Researcher: What does the starting minibinder grip on its target, a bacterial uracil-DNA glycosylase?

Target: MTTPLTWHDVLADEKQQPYFLNTLKTVAEERQSGITIYPPQKDVFNAFRFTELGDVKVVILGQDPYHGPGQAHGLAFSVRPGVAIPPSLLNMYKELEATIPGFTRPTHGYLESWARQGVLLLNTVLTVRAGQAHSHAQSGLGDLYR

Starting design: QNANGEKVLRVTVLIGGRKDFEEVIYLDSIEVGDKEYYKEVGRVFKAKNREYMDRGYNVVVILELPPQ

Structure prediction before any mutation:
Amino acid sequence: MTTPLTWHDVLADEKQQPYFLNTLKTVAEERQSGITIYPPQKDVFNAFRFTELGDVKVVILGQDPYHGPGQAHGLAFSVRPGVAIPPSLLNMYKELEATIPGFTRPTHGYLESWARQGVLLLNTVLTVRAGQAHSHAQSGLGDLYR
Amino acid sequence: QNANGEKVLRVTVLIGGRKDFEEVIYLDSIEVGDKEYYKEVGRVFKAKNREYMDRGYNVVVILELPPQ
């Protein structure tokens, strides 16, 4: 039996690819030029930090991060405590109530506990310009998956 | 996973917050947790992401992985 694979094990070579490095450079240049980009750089890869590869039981995939101030924090659909539940998360909650007997809709949108339990909450596009939904929809960050 | 313990990926697609599509993909002969397992999961994920990109931005894809 070998040790469990980690995100580092499977992404190390991909993180050295020109398309990935160029995408990071473009995002960094936009931030440096004064464009507000969500989530903050420190949070961009939170989904991978909260849910290790070997712990993943479910992947929930969204498109791009929330584009409003204070919303996106690196876990798809999630907002931090005290932030209003955005419509996309509310709609997801409603579908879960309709399809899973016994599901009780949370009163908040902070999904850290889901990530800790093995739910990978990932956006296919990891960044977005403030107020400009889908502005990075063609970025290469979502191409990390093989 | 299914009732028979077979290694499956269950794919659920939500459009506009409503369930639109479900699919089961069998992972025969692949050991859960191996590098090849994650490559196959990634392939399925990438294929589904590409397939549903044209449906707009209200699409949510849920992949349920088999237990380890």

Modeller: Its third strand pairs with a target strand, binder Val61 and Leu63 making backbone hydrogen bonds to target Leu61 and Val59. Its first helix rests against target Leu5, Leu61 and Tyr145. Every structure and binding effect here is computed, not measured.

Researcher: Does V60Q+I62T outperform the start?

Modeller: No, it is predicted to underperform. Binder Val60 and Ile62 lie against target Phe77 and Ile60, which probably suit polar replacements poorly. The mutant cannot be placed reliably.

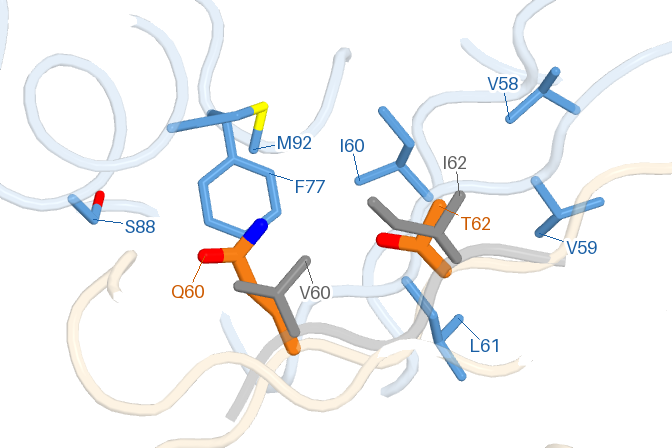
V60Q+I62T near target Ile60 and Phe77, with old side chains gray, new ones orange and target residues blue. These views use one predicted model apiece and draw its polar contacts as dashes; the discussion ignores those that don't recur across predictions.

Researcher: Would F45W+L65V impair recognition or aid it?

Modeller: Predicted recognition is impaired. Binder Phe45 meets target Leu61 and Tyr145, while binder Leu65 meets target Val56 and Lys57. Tryptophan may crowd its site or valine fall short, but the mutant's placement is uncertain.

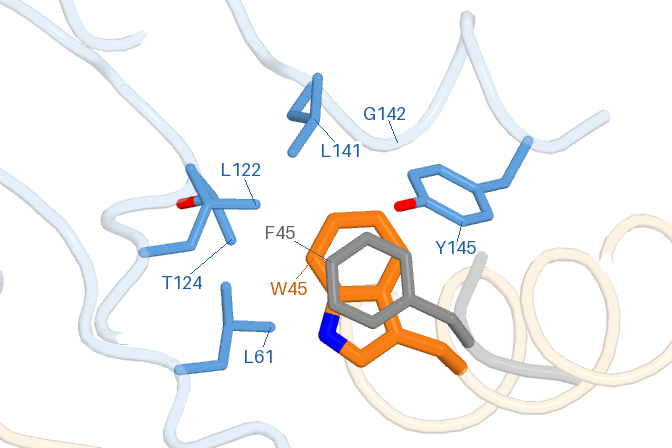
F45W near target Leu61 and Tyr145.

Researcher: What would you anticipate from V59P?

Modeller: A large predicted improvement, making this the current lead. Binder Val59, in a loop, only grazes target Leu61 and Gln63. Proline's backbone hydrogen-bonds to that glutamine, as binder Asn49 now does, though contacts with target Thr124 and His134 go. The ring may hold the loop in a suitable shape.

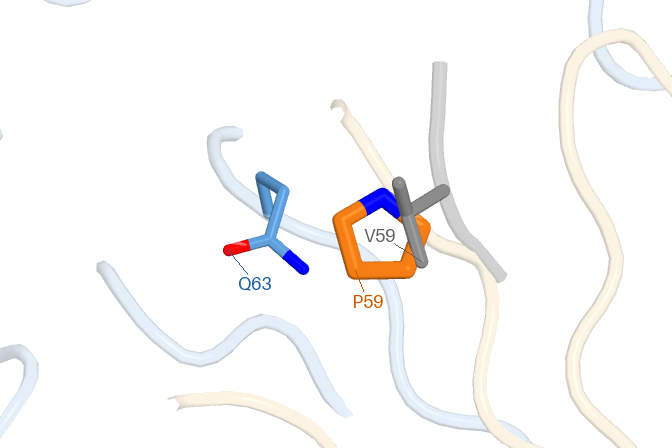
V59P beside target Gln63.

Researcher: Does I15H+L63V beat the current lead?

Modeller: No, predicted binding is far worse. Binder position 15, in the first strand, has no steady target contact either way, and position 63 keeps its backbone bond. Yet both hydrogen bonds to target Gln63 vanish, perhaps because histidine disturbs the binder's fold.

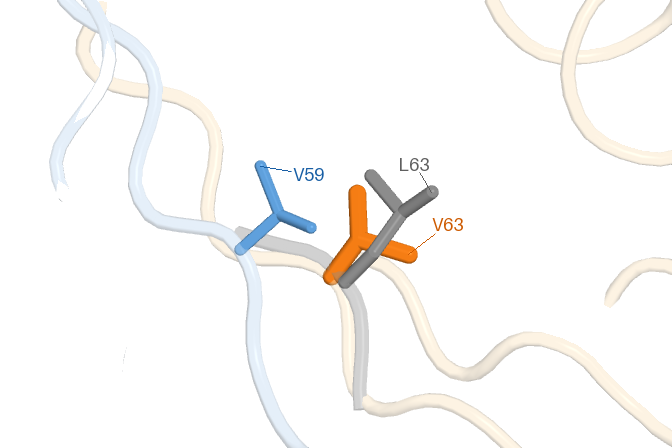
L63V beside target Val59.

Researcher: True or false: M53G would impair recognition?

Modeller: True, as modelled. Binder Met53 reaches from the helix to target Gln63. Glycine loses that contact and may loosen the helix. Binder Asn49 also leaves target Leu61, and a new salt bridge from binder Lys46 to target Asp143 apparently cannot compensate.

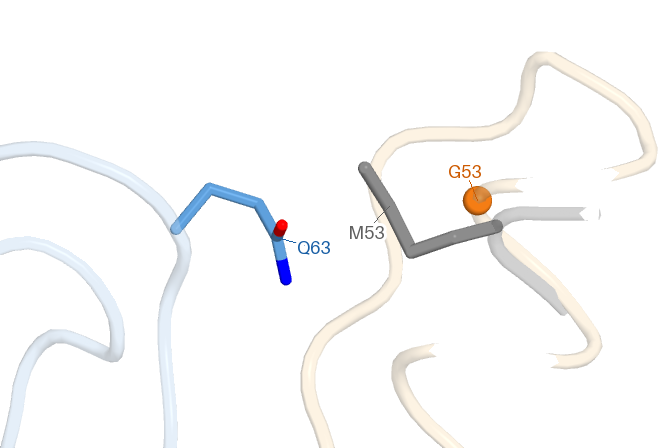
M53G beside target Gln63.

Researcher: What do you expect of V61I+L63V?

Modeller: Essentially no change in predicted binding, so neither is kept. The backbone bonds to target Leu61 and Val59 persist, consistent with isoleucine and valine both suiting strands. This points toward I15H as the earlier liability.

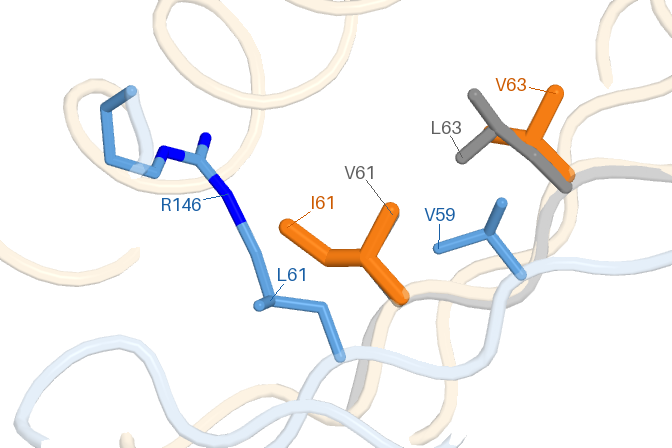
V61I+L63V opposite target Val59 and Leu61.

Researcher: Does M53I outperform the current lead?

Modeller: No, predicted performance is on par, and methionine stays. Isoleucine also rests on target Gln63, which suggests that either hydrophobic side chain supplies what glycine lacks.

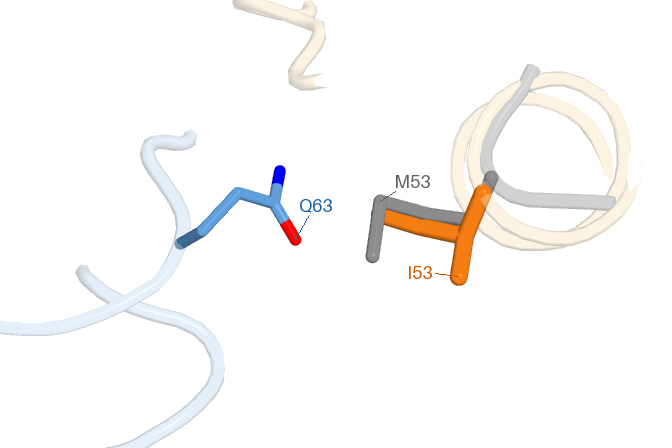
M53I beside target Gln63.

Researcher: Would recognition suffer or benefit with G16Y+R18G?

Modeller: It is predicted to suffer. Binder Gly16, in a loop, skims target Asn91, while tyrosine finds no steady partner. In the second strand, Gly18 replaces arginine's faint touch on target Glu95 with a backbone hydrogen bond. These contacts don't explain the decline.

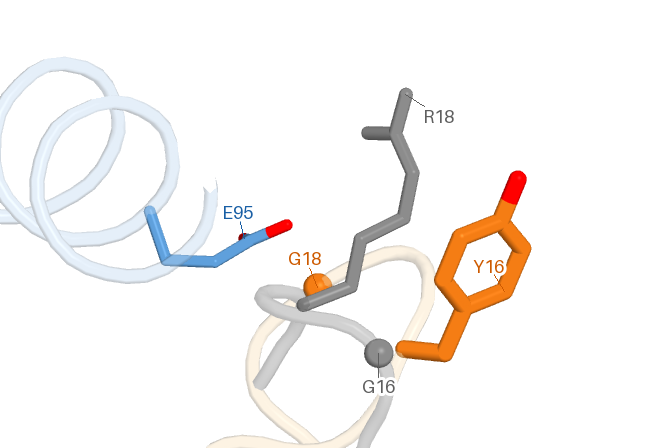
G16Y+R18G near target Glu95.

Researcher: What outcome would F45A+K46F give?

Modeller: A large predicted gain, and it becomes the current lead. On the binder's helix, Ala45 gives up most of phenylalanine's contact with target Leu61 and Tyr145. But where Lys46 hardly reaches the target, Phe46 nestles among target Leu61, Thr124, Leu141, Gly142, Leu144 and Tyr145. The ring seems better placed in this largely hydrophobic patch, with alanine perhaps making room, though neither mutation is tested alone.

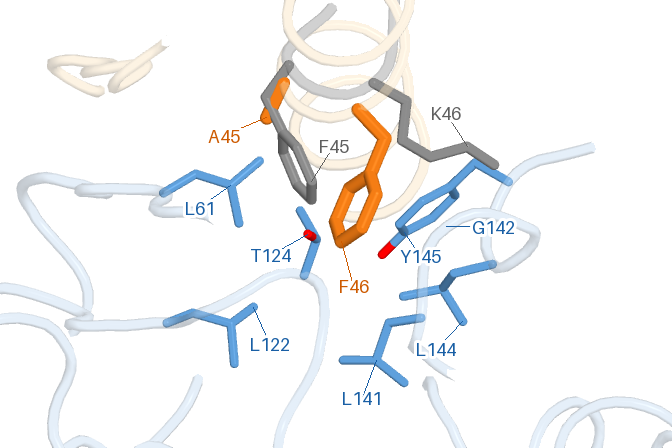
F45A+K46F with target Leu61, Leu141, Leu144 and Tyr145.

Researcher: Is K35V+R43F better than the current lead?

Modeller: No, it is predicted to be far worse, with no dependable placement. In the helix, binder Lys35 hydrogen-bonds to target Asp9's backbone and touches target Val10, while binder Arg43 brushes target Tyr145. Valine's side chain cannot make that bond, but either mutation could be responsible.

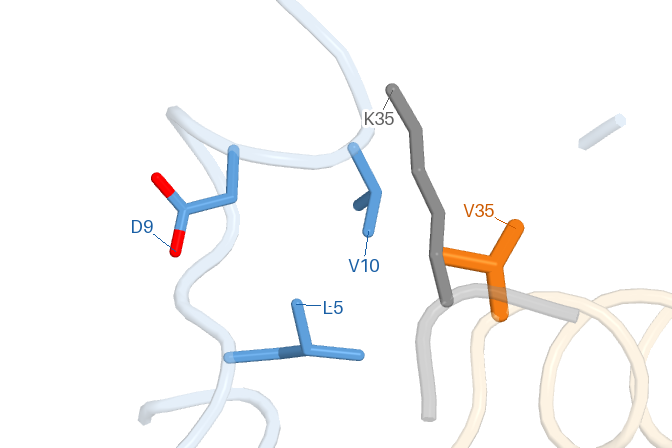
K35V near target Leu5, Asp9 and Val10.

Researcher: Would G17I+V61L impair recognition or preserve it?

Modeller: Predicted recognition is severely impaired, and the mutant's position is unclear. Binder Gly17 grazes target Asn91 and Glu95, and binder Val61 pairs with target Leu61. The loop may need glycine's flexibility, or leucine may suit the strand less than valine and isoleucine do.

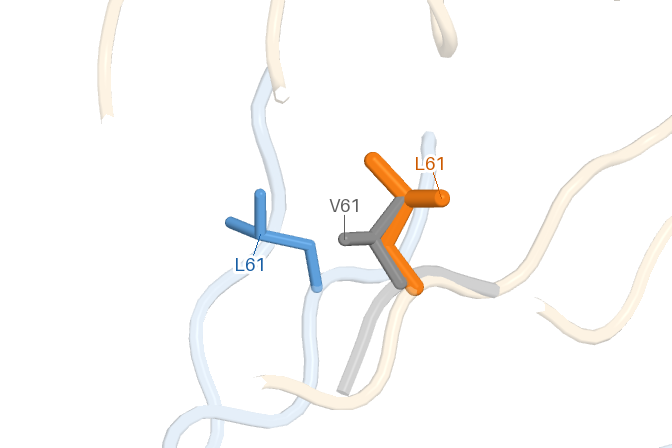
V61L opposite target Leu61.

Researcher: What would you anticipate for R18N?

Modeller: Essentially unchanged predicted binding, so arginine stays. Both residues sit at the fringe, scarcely touching target Glu95. Binder Leu14 gains contact with that glutamate without evident benefit.

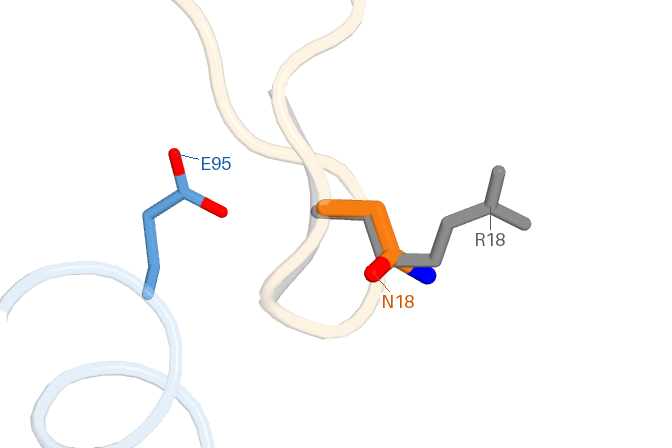
R18N near target Glu95.

Researcher: Does V60E+I62M outdo the current lead?

Modeller: No, it falls far behind in the predictions. These strand positions still meet target Phe77 and Ile60, so contacts alone don't explain it. Burying glutamate's charge may be costly, which would fit the decline with V60Q+I62T, but both mutants also replace binder Ile62.

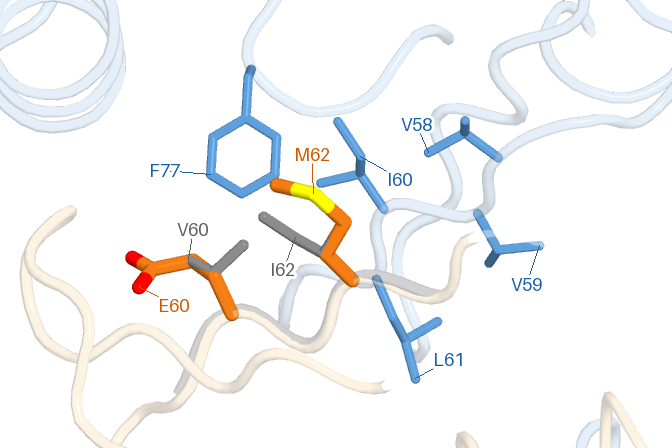
V60E+I62M near target Ile60 and Phe77.

Researcher: True or false: N49Y+R50Q would impair recognition?

Modeller: True, and the predicted loss is large. On the helix, binder Asn49 hydrogen-bonds to target Gln63, and binder Arg50 to target Gly142's backbone. Tyrosine bonds to target Thr124 instead. Glutamine removes a positive charge near target Arg146 but holds no steady contact. Binder Pro59 also loses its bond to target Gln63, so the broken polar network is a plausible cause.

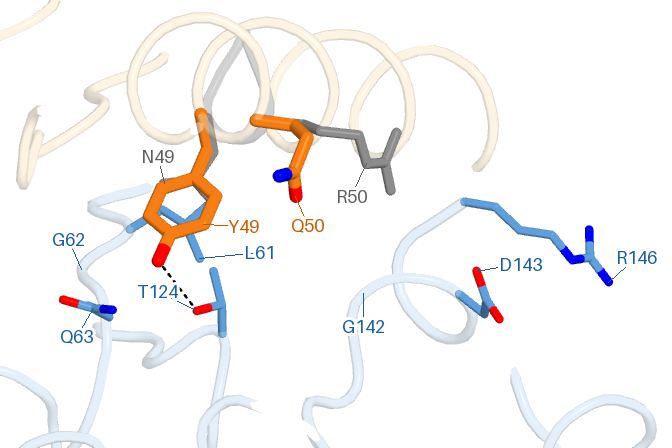
N49Y+R50Q with target Gln63, Thr124, Gly142 and Arg146.

Researcher: How would you expect D34S+G42L to fare?

Modeller: Predicted binding improves, making it the current lead. Binder loop position 34 only skims target Leu5 either way. In the helix, Gly42 hardly reaches target Tyr145, whereas leucine settles against target Trp7, Leu144 and Tyr145. Filling that hydrophobic space probably helps, although serine's share cannot be separated.

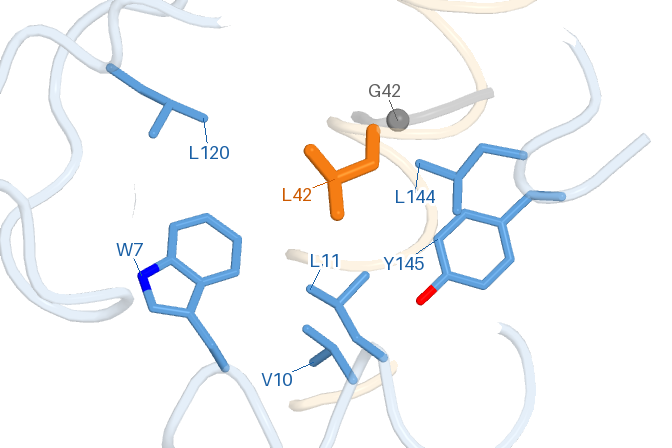
G42L with target Trp7, Leu144 and Tyr145.

Researcher: Does L63A outperform the current lead?

Modeller: No, they are predicted to be level, and leucine stays. The backbone bond to target Val59 survives, as it does with valine, so the side chain seems secondary at this strand position.

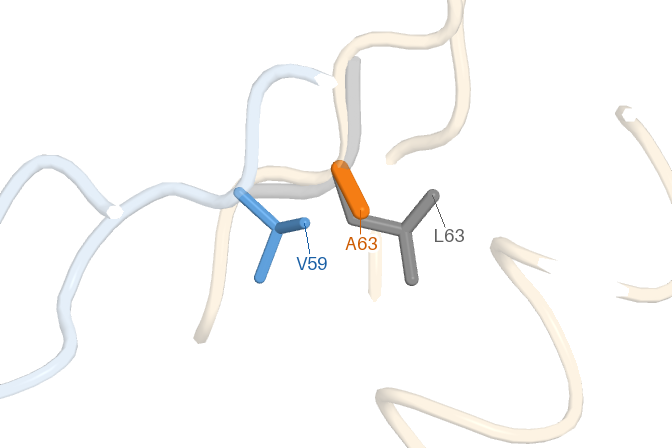
L63A opposite target Val59.

Researcher: Which design is best overall?

Modeller: The one carrying D34S+G42L+F45A+K46F+V59P, predicted to bind far better than the start, with a confidently modelled interface.

Its sequence: QNANGEKVLRVTVLIGGRKDFEEVIYLDSIEVGSKEYYKEVLRVAFAKNREYMDRGYNPVVILELPPQ

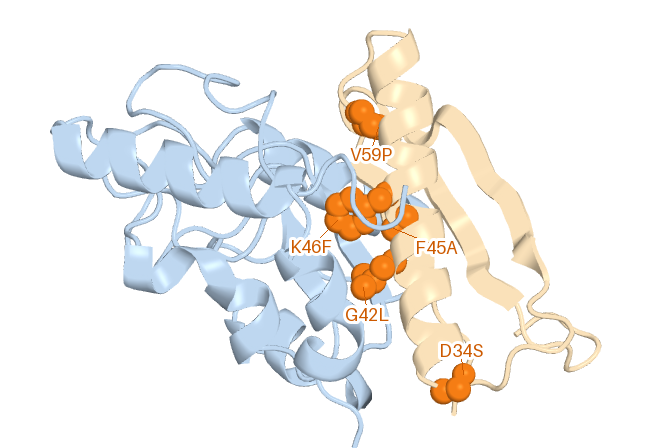
The final complex, with the target pale blue, the binder pale orange and side chains that differ from the start as orange spheres.

Researcher: What does this target want from a binder?

Modeller: The predictions favor a helix with large hydrophobic side chains at binder positions 42 and 46, alongside a small residue at 45. Leucine and phenylalanine there cover the patch around target Trp7, Leu61, Leu141, Leu144 and Tyr145. They also favor hydrogen bonds around that patch: binder Asn49 and Pro59 to target Gln63, and binder Lys35 and Arg50 to the target's backbone. Methionine or isoleucine at binder position 53 adds packing against target Gln63.

The binder's third strand should keep its backbone pairing, with hydrophobic Val60 and Ile62 facing target Phe77 and Ile60. Binder position 63 tolerates a smaller side chain, and 18 accepts asparagine.

The predictions disfavor glycine at binder position 53. From paired mutations, and so less certainly, they also argue against polar or charged residues at 60, disrupting the bonds to target Gln63, and replacing binder Ile15 or the loop glycines at 16 and 17.